# Designing a Minibinder against CheX

A phenylalanine on a helix of the target is the landmark of this site, a greasy aromatic ring offered to whatever docks there. The target is the chemotaxis protein CheX from Oscillospiraceae; proteins of this family remove phosphate from the signaling protein CheY.

Target sequence: MNTALPKDQLQEVLDRITREVTRESVGIQLAQGESSPGEDLCTVHIGFSQGFHSTLSLRADTAMLTRLTQSFIQEENVIPQDVEDVAKEYFNVLCGQISSALFQATKIASRFTVPAFQQGSFSPEDYQEQFVLSYADENNGSAQLVHFVPVTGEQPETGDTTQTNEEKRR

The binder is a 69-residue helical minibinder.

Starting design: MTEMEELARQARELATTPLARRVIEKFGPLYEKQFRRLREHGLPLEEAIAQVFPPGSIMGNIIARKAEQ

Structure prediction before any mutation:
Amino acid sequence: MNTALPKDQLQEVLDRITREVTRESVGIQLAQGESSPGEDLCTVHIGFSQGFHSTLSLRADTAMLTRLTQSFIQEENVIPQDVEDVAKEYFNVLCGQISSALFQATKIASRFTVPAFQQGSFSPEDYQEQFVLSYADENNGSAQLVHFVPVTGEQPETGDTTQTNEEKRR
Amino acid sequence: MTEMEELARQARELATTPLARRVIEKFGPLYEKQFRRLREHGLPLEEAIAQVFPPGSIMGNIIARKAEQ
């Protein structure tokens, strides 16, 4: 229904790619845990369709995203817009790698939207269930990757004004 | 192989902000590995490019601007 992969294999792909991309791209080593972000957190989310149906969300302590941003642009003084820009791009890359890993496993390509960023938590208005992968970095920052399984027939929460790449689907 | 090297070279010429240059530097090896794997698994060139450089990403936007030239 959602993907060709069983739930356990899907979660393994999500976990492996998240840890690999984070380590390779920004040098942060994520360890699985049970902690969750505190009150000062930010969220980035993306809608997947076709081969993988999800609202995929990364929520993380603002301090953790700030450290990621400082490391990524190699500057100590960053502003909130820098954090938003870097977090969105990091999540774009992560989702691209996830999409590619799912294609390698299932041979069914997926598409995803541009990332949306907000301070505070995010949940779609409706979903069937959620699956949470929880991480901590070496500074005890917490992050969670959340896969929200969409309700059948529901449109993604993103707007409908953005042109898609589907114009060649005929 | 040379396909990704050429794209990366051209993207570096179009990267005008510190963030864009850092994206190319930090994610370049990941993009190259991902692209190679997708092509080896039979994904056509245009689809592999779109998956590696999704719409709205900094690299995706750079590539789109280059294609308009």

That phenylalanine is the target's F72. In the starting design, five residues of the binder's helix 2 lay against it: L19, R22, V23, K26 and F27. Farther along the helix, L30 and Y31 met the target's E24 and V93, Q34 reached G96 and Q97, and L38 and H41 covered S100, F103 and Q104. Both the complexes and the verdicts on binding below were computed, not measured in the laboratory.

Each step applied two substitutions to the template, the best design so far.

## The Middle of Helix 2

Step 1 combined Y31D and L38F. The binder's Y31 packed on the target's V93, and L38 on S100 and F103. If Y31D/L38F is applied to the binder, binding is predicted to go down sharply. The template was kept. The model placed neither new side chain reliably, so no new contacts can be read. One plausible inference is that a charged aspartate is a poor replacement for an aromatic ring beside a greasy valine.

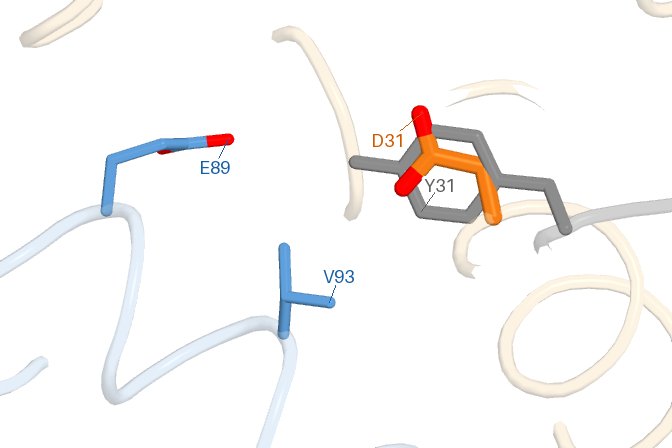
Close-up of Y31D, with the old side chain in gray, the new one in orange and the target's E89 and V93 in blue. These views use one predicted model apiece and draw its polar contacts as dashes; the text follows the consensus of the predictions, so the two can differ.

Step 2 combined F27K and L43M. F27 touched S25, F72, E89, Y90 and V93; L43, in the loop after helix 2, packed on F103. Our calculations indicated that F27K/L43M was roughly neutral toward complex formation with the target, and the template stayed. K27 kept F72 and hydrogen-bonded to the backbone of S25, while M43 lost its steady contact. R22 also gained a salt bridge with E75. New polar contacts may have offset the lost greasy ones.

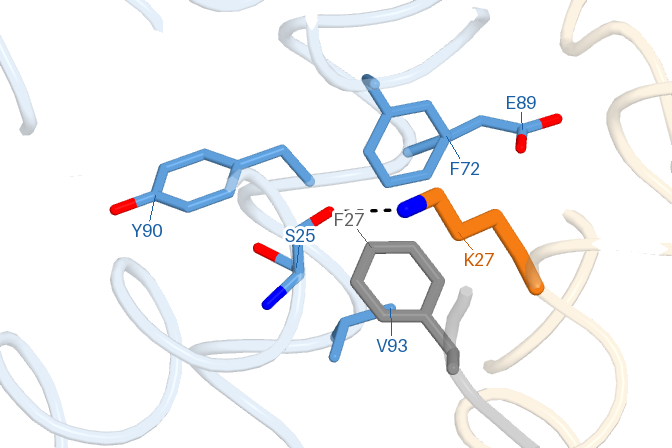
Close-up of F27K with the target's S25, F72, E89, Y90 and V93.

## Helix 3 and the Proline Loop

Step 3 combined Q51H and P55E. Q51, on helix 3, made only marginal contact with the target around S99, S100 and A109; P55, in the following loop, just grazed V114. Note on Q51H/P55E: predicted binding goes up, and the pair entered the template. H51 packed on S99 and hydrogen-bonded to it, E55 packed on V114, and the binder's R37 now packed on Q104. Histidine's ring can both pack and hydrogen-bond, which may have helped, though the pair cannot be separated.

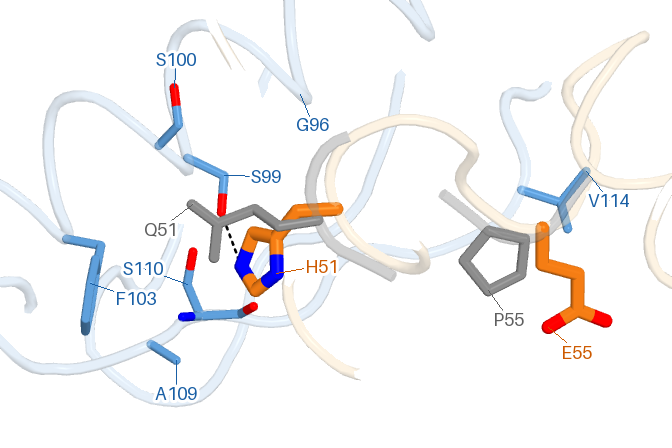
Close-up of Q51H and P55E with the target's G96, S99, S100, F103, A109, S110 and V114.

## The Edges of the F72 Site

Step 4 combined L19A and I58M. L19, near the start of helix 2, packed on F72; I58, on helix 4, packed on E89 and hydrogen-bonded to it through its backbone. If L19A/I58M is applied to the binder, binding is predicted to go down sharply. The template was unchanged. No dependable pose emerged for either residue. Alanine's small side chain probably covers less of F72 than leucine's, but the share owed to I58M is unknown.

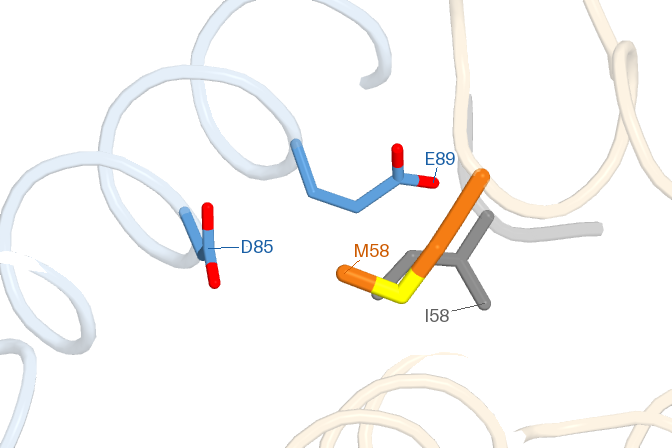
Close-up of I58M with the target's D85 and E89.

Step 5 combined L30Q and K33R. L30 packed on V21, E24 and Q97, with a backbone hydrogen bond to Q97; K33 formed salt bridges with E20 and E24. Our calculations indicated that L30Q/K33R disfavored complex formation with the target, so the template stood. Q30 hydrogen-bonded to E24 and S25 but no longer packed on V21. R33 kept only the E24 salt bridge and added a hydrogen bond to Q97. Polar glutamine may suit V21 less well than leucine.

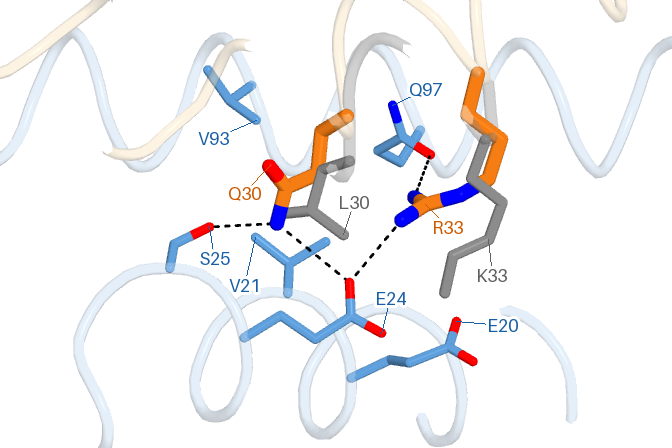
Close-up of L30Q and K33R with the target's E20, V21, E24, S25, V93 and Q97.

Step 6 combined R22Q and P54R. R22 packed on F72 and Q74 and hydrogen-bonded to Q74; P54, in the loop before helix 4, packed on N92 and F112. Note on R22Q/P54R: predicted binding goes down, and by a wide margin. The template did not change. Neither replacement could be positioned with any certainty. Glutamine is shorter than arginine and uncharged, so it may cover F72 less fully, but P54R could equally be responsible.

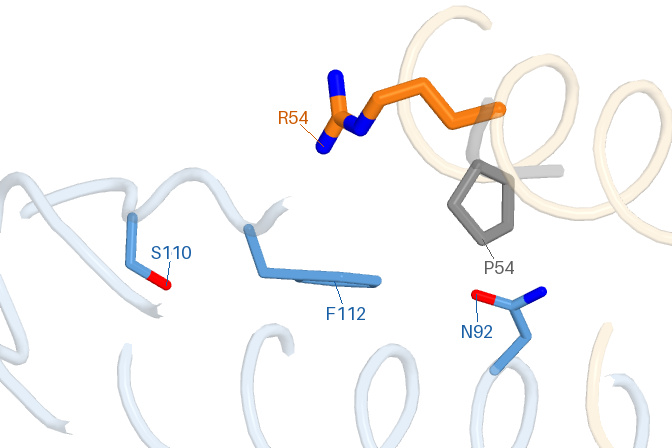
Close-up of P54R, laid onto the earlier design's pose, with the target's N92, S110 and F112.

## The F103 Face

Step 7 combined L38F and H41N. L38 packed on S100 and F103, and H41 on Q104. If L38F/H41N is applied to the binder, binding is predicted to go up strongly. Both substitutions joined the template. F38 kept the same two neighbors, while N41 packed on F103 and Q104 and hydrogen-bonded to K107. R37 gained a hydrogen bond to Q97, although H51 lost its bond to S99. An aromatic ring at 38 may suit F103. L38F had also been present in Step 1, which makes Y31D the likelier cause of that earlier drop.

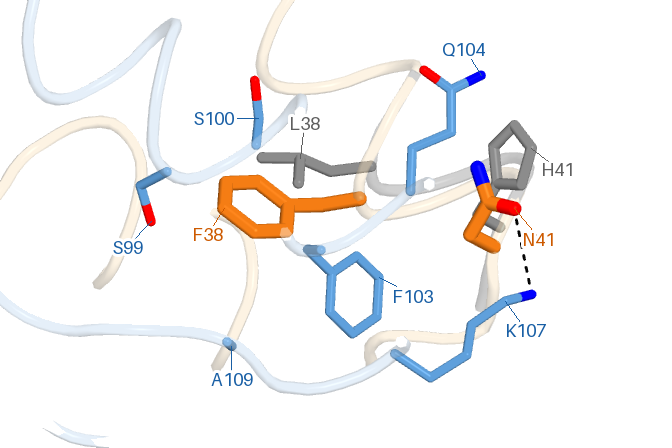
Close-up of L38F and H41N with the target's S99, S100, F103, Q104, K107 and A109.

Step 8 combined K26R and L43M. K26 packed on F72, and L43 on F103. Our calculations indicated that K26R/L43M disfavored complex formation with the target, and the template was retained. R26 still packed on F72 and added a hydrogen bond to the backbone of S25; M43 still packed on F103. Elsewhere, N41 lost its hydrogen bond to K107 and L30 its contact with V21. Those losses may account for the decline, but neither substitution can be singled out.

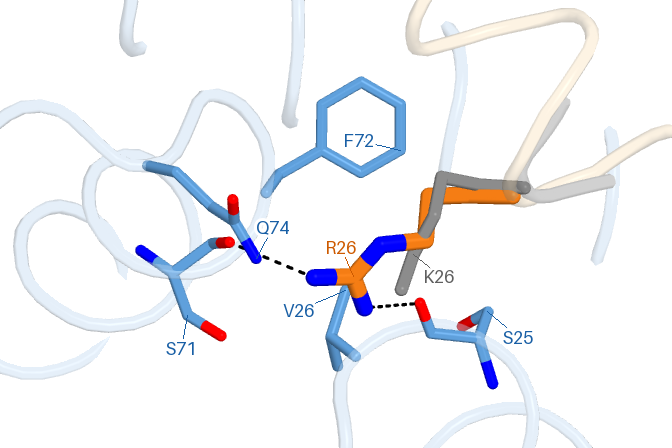
Close-up of K26R with the target's S25, V26, S71, F72 and Q74.

## Helix 1 and the Start of Helix 2

Step 9 combined A8I and P18L. Neither A8, on helix 1, nor P18, at the start of helix 2, had a steady contact with the target. Note on A8I/P18L: predicted binding goes up, and the template took on both. I8 still touched nothing on the target, L18 came only marginally near I73, and P54 lost its contact with F112. These contacts do not explain the gain; an effect within the binder itself is possible.

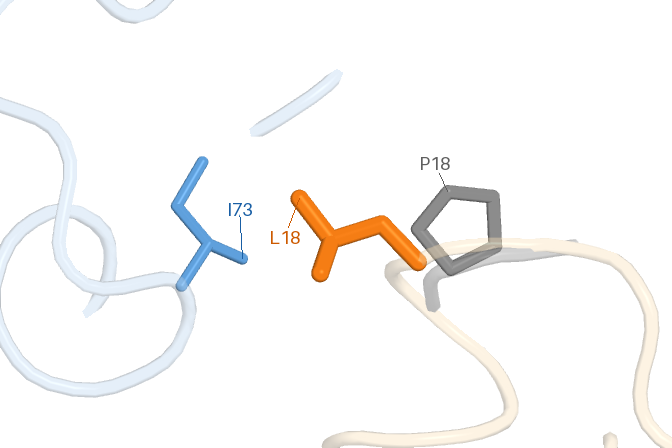
Close-up of P18L with the target's I73.

## Helix 2 Revisited

Step 10 combined I24V and F38L. I24 had no steady contact with the target, whereas F38 packed on S100 and F103. If I24V/F38L is applied to the binder, binding is predicted to go down sharply. The template held. V24 remained without contact, and L38 kept S100 but lost F103. The smaller, non-aromatic leucine may have served F103 less well, though I24V may also have contributed.

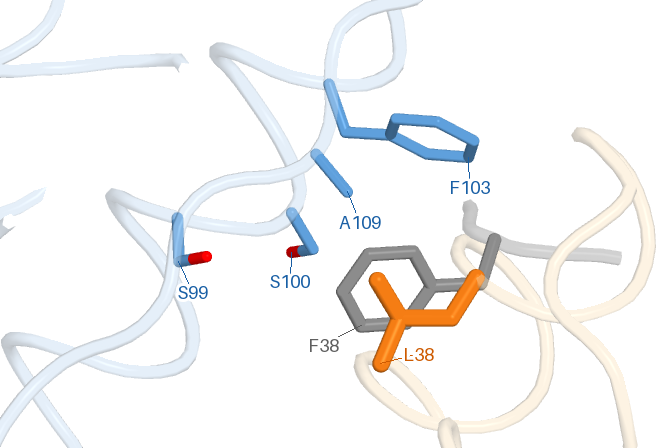
Close-up of F38L with the target's S99, S100, F103 and A109.

Step 11 combined K26R and N61D. K26 packed on F72; N61, on helix 4, had no steady contact. Our calculations indicated that K26R/N61D was about neutral toward complex formation with the target, and the template was left as it was. R26 packed on F72 and hydrogen-bonded to the backbones of S25 and S71, while D61 stayed clear of the target. Arginine keeps lysine's positive charge, which may be why the exchange was tolerated.

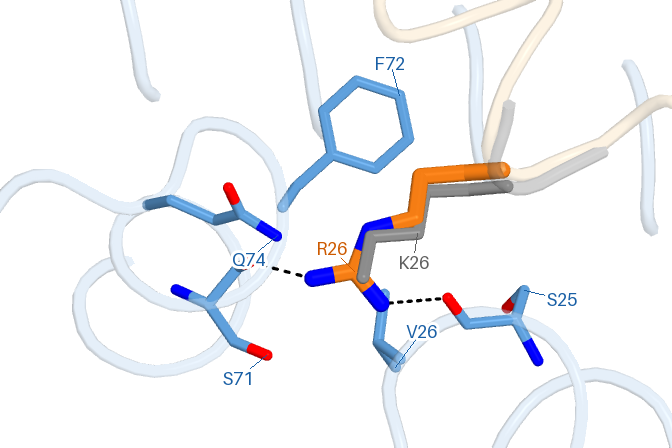
Close-up of K26R with the target's S25, V26, S71, F72 and Q74.

Step 12 combined L30G and F38H. L30 packed on V21, V93 and Q97 and kept its backbone hydrogen bond to Q97; F38 packed on S100 and F103. Note on L30G/F38H: predicted binding goes down by a large amount. The template was not altered. Neither residue had a trustworthy placement. Glycine has no side chain to cover the valines, a likely part of the loss, while the effect of F38H remains unseparated.

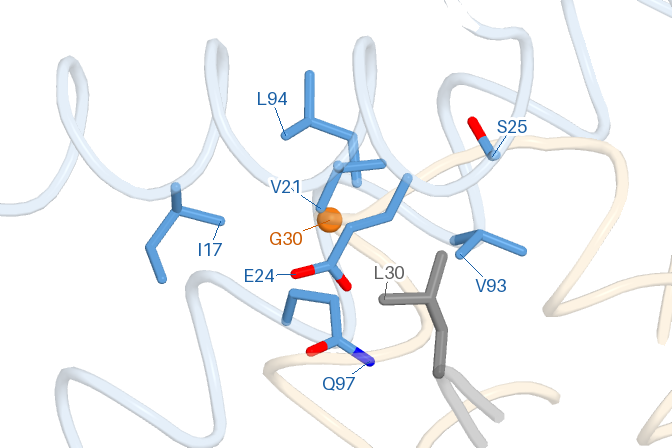
Close-up of L30G, laid onto the earlier design's pose, with the target's I17, V21, E24, S25, V93, L94 and Q97.

Step 13 combined V23Q and R37L. V23 packed on F72 and E89. R37 packed on S100 and hydrogen-bonded to Q97 and S100, despite lying close to the like-charged R16. If V23Q/R37L is applied to the binder, binding is predicted to go down sharply, so the template remained. The new contacts could not be resolved. Leucine cannot replace arginine's side-chain hydrogen bonds, which may matter, but V23Q is an equally open explanation.

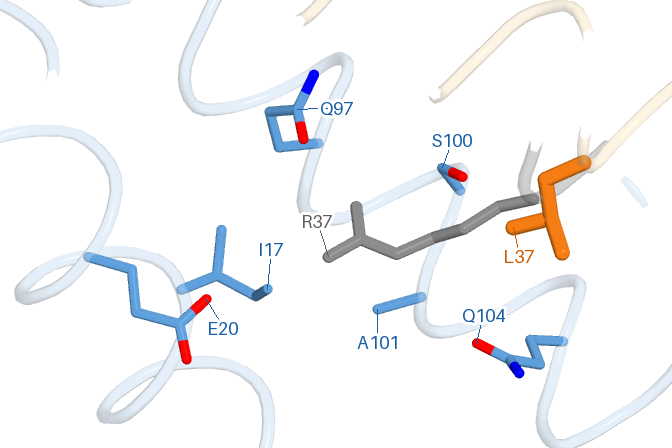
Close-up of R37L with the target's I17, E20, Q97, S100, A101 and Q104.

Step 14 combined G28Q and F38L. G28 had no steady contact, and F38 packed on S100 and F103. Our calculations indicated that G28Q/F38L was close to neutral toward complex formation with the target, and the template was kept. Q28 touched nothing, while L38 held both S100 and F103. Leucine is still greasy enough to pack there, so F38L alone may not explain the sharp drop in Step 10.

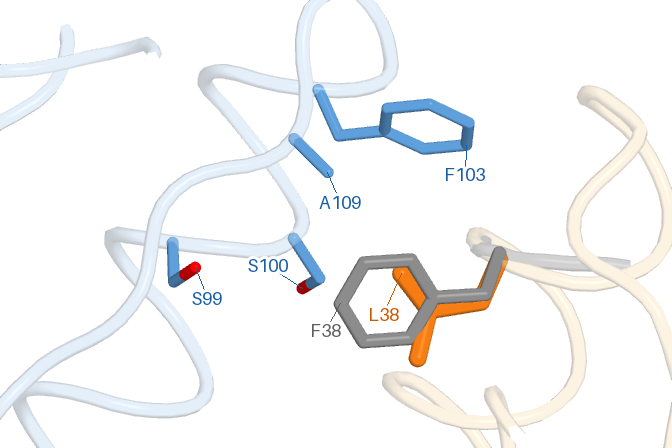
Close-up of F38L with the target's S99, S100, F103 and A109.

Step 15 combined F27W and L30Y. F27 packed on S25, F72, E89, Y90 and V93; L30 packed on V21, V93 and Q97. Note on F27W/L30Y: predicted binding goes down steeply, and the template stayed in place. W27 kept every neighbor and added a hydrogen bond to S25; Y30 added one to E24. K33, however, lost its salt bridge with E24, and R37 its hydrogen bond to Q97. The added bulk may have disturbed these neighbors, but the contacts do not fully explain so large a fall.

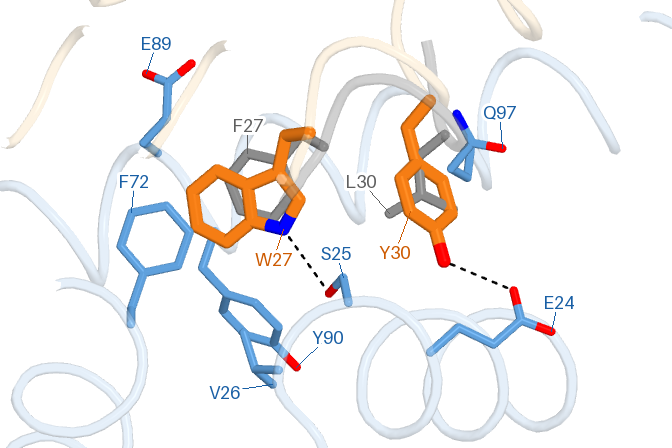
Close-up of F27W and L30Y with the target's E24, S25, V26, F72, E89, Y90 and Q97.

## Helix 3 Revisited

Step 16 combined L43M and H51Q. L43 packed on F103, and H51 on A109. If L43M/H51Q is applied to the binder, binding is predicted to stay nearly flat. The template was again retained. M43 kept F103, and Q51 exchanged the A109 contact for a hydrogen bond to the backbone of S110. Methionine is greasy like leucine, and glutamine can hydrogen-bond as histidine can, which may explain the small effect.

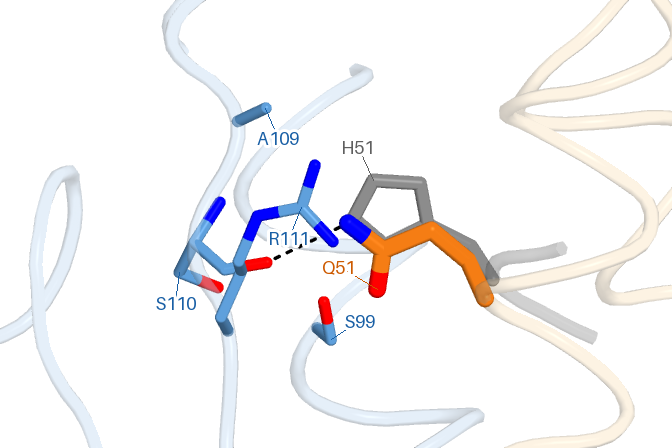
Close-up of H51Q with the target's S99, A109, S110 and R111.

## The Best Design

The best design was the template established in Step 9, carrying Q51H, P55E, L38F, H41N, A8I and P18L. It was predicted to bind far better than the starting design.

Final design: MTEMEELIRQARELATTLLARRVIEKFGPLYEKQFRRFRENGLPLEEAIAHVFPEGSIMGNIIARKAEQ

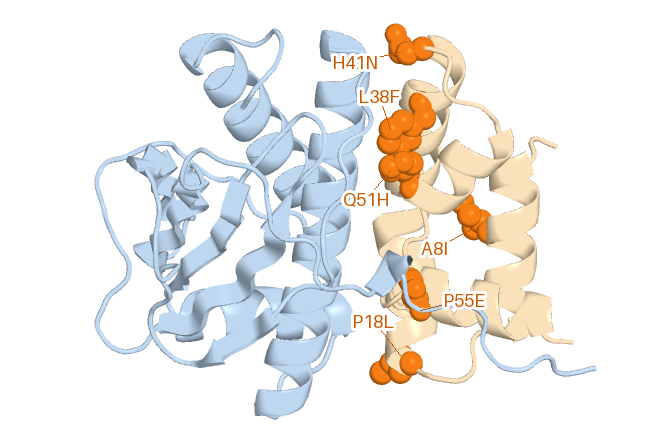
The whole final complex, with the target in pale blue, the binder in pale orange and the side chains that differ from the start as orange spheres.

## What This Target Wants from a Binder

The predictions favor a helix 2 that covers F72 with L19, V23, F27 and the long side chains of R22 and K26. Arginine at 26 looked tolerable in one pair but not in another. F27 has the most neighbors, yet lysine there was computed as neutral alongside L43M, so an aromatic residue is not clearly required.

Position 30 favors leucine against V21 and V93: glutamine, glycine and tyrosine all came with predicted losses, though always in pairs. Y31 is best kept aromatic, and aspartate there is best avoided. K33 supplies a positive charge for E24, while Q34 and R37 supply polar contacts to G96, Q97 and S100.

Around F103, position 38 favors a greasy side chain. Phenylalanine arrived with the largest predicted gain, but leucine's results were mixed. N41 adds a polar link to K107, L43 can probably be methionine, and position 51 accepts histidine or glutamine. I58 is best left alone, since its only replacement came with a large predicted loss.

The broad cautions are against trimming or adding bulk at position 30, and against placing polar groups where greasy ones meet F72 or the valines. Because substitutions came in pairs, most of these lessons remain provisional.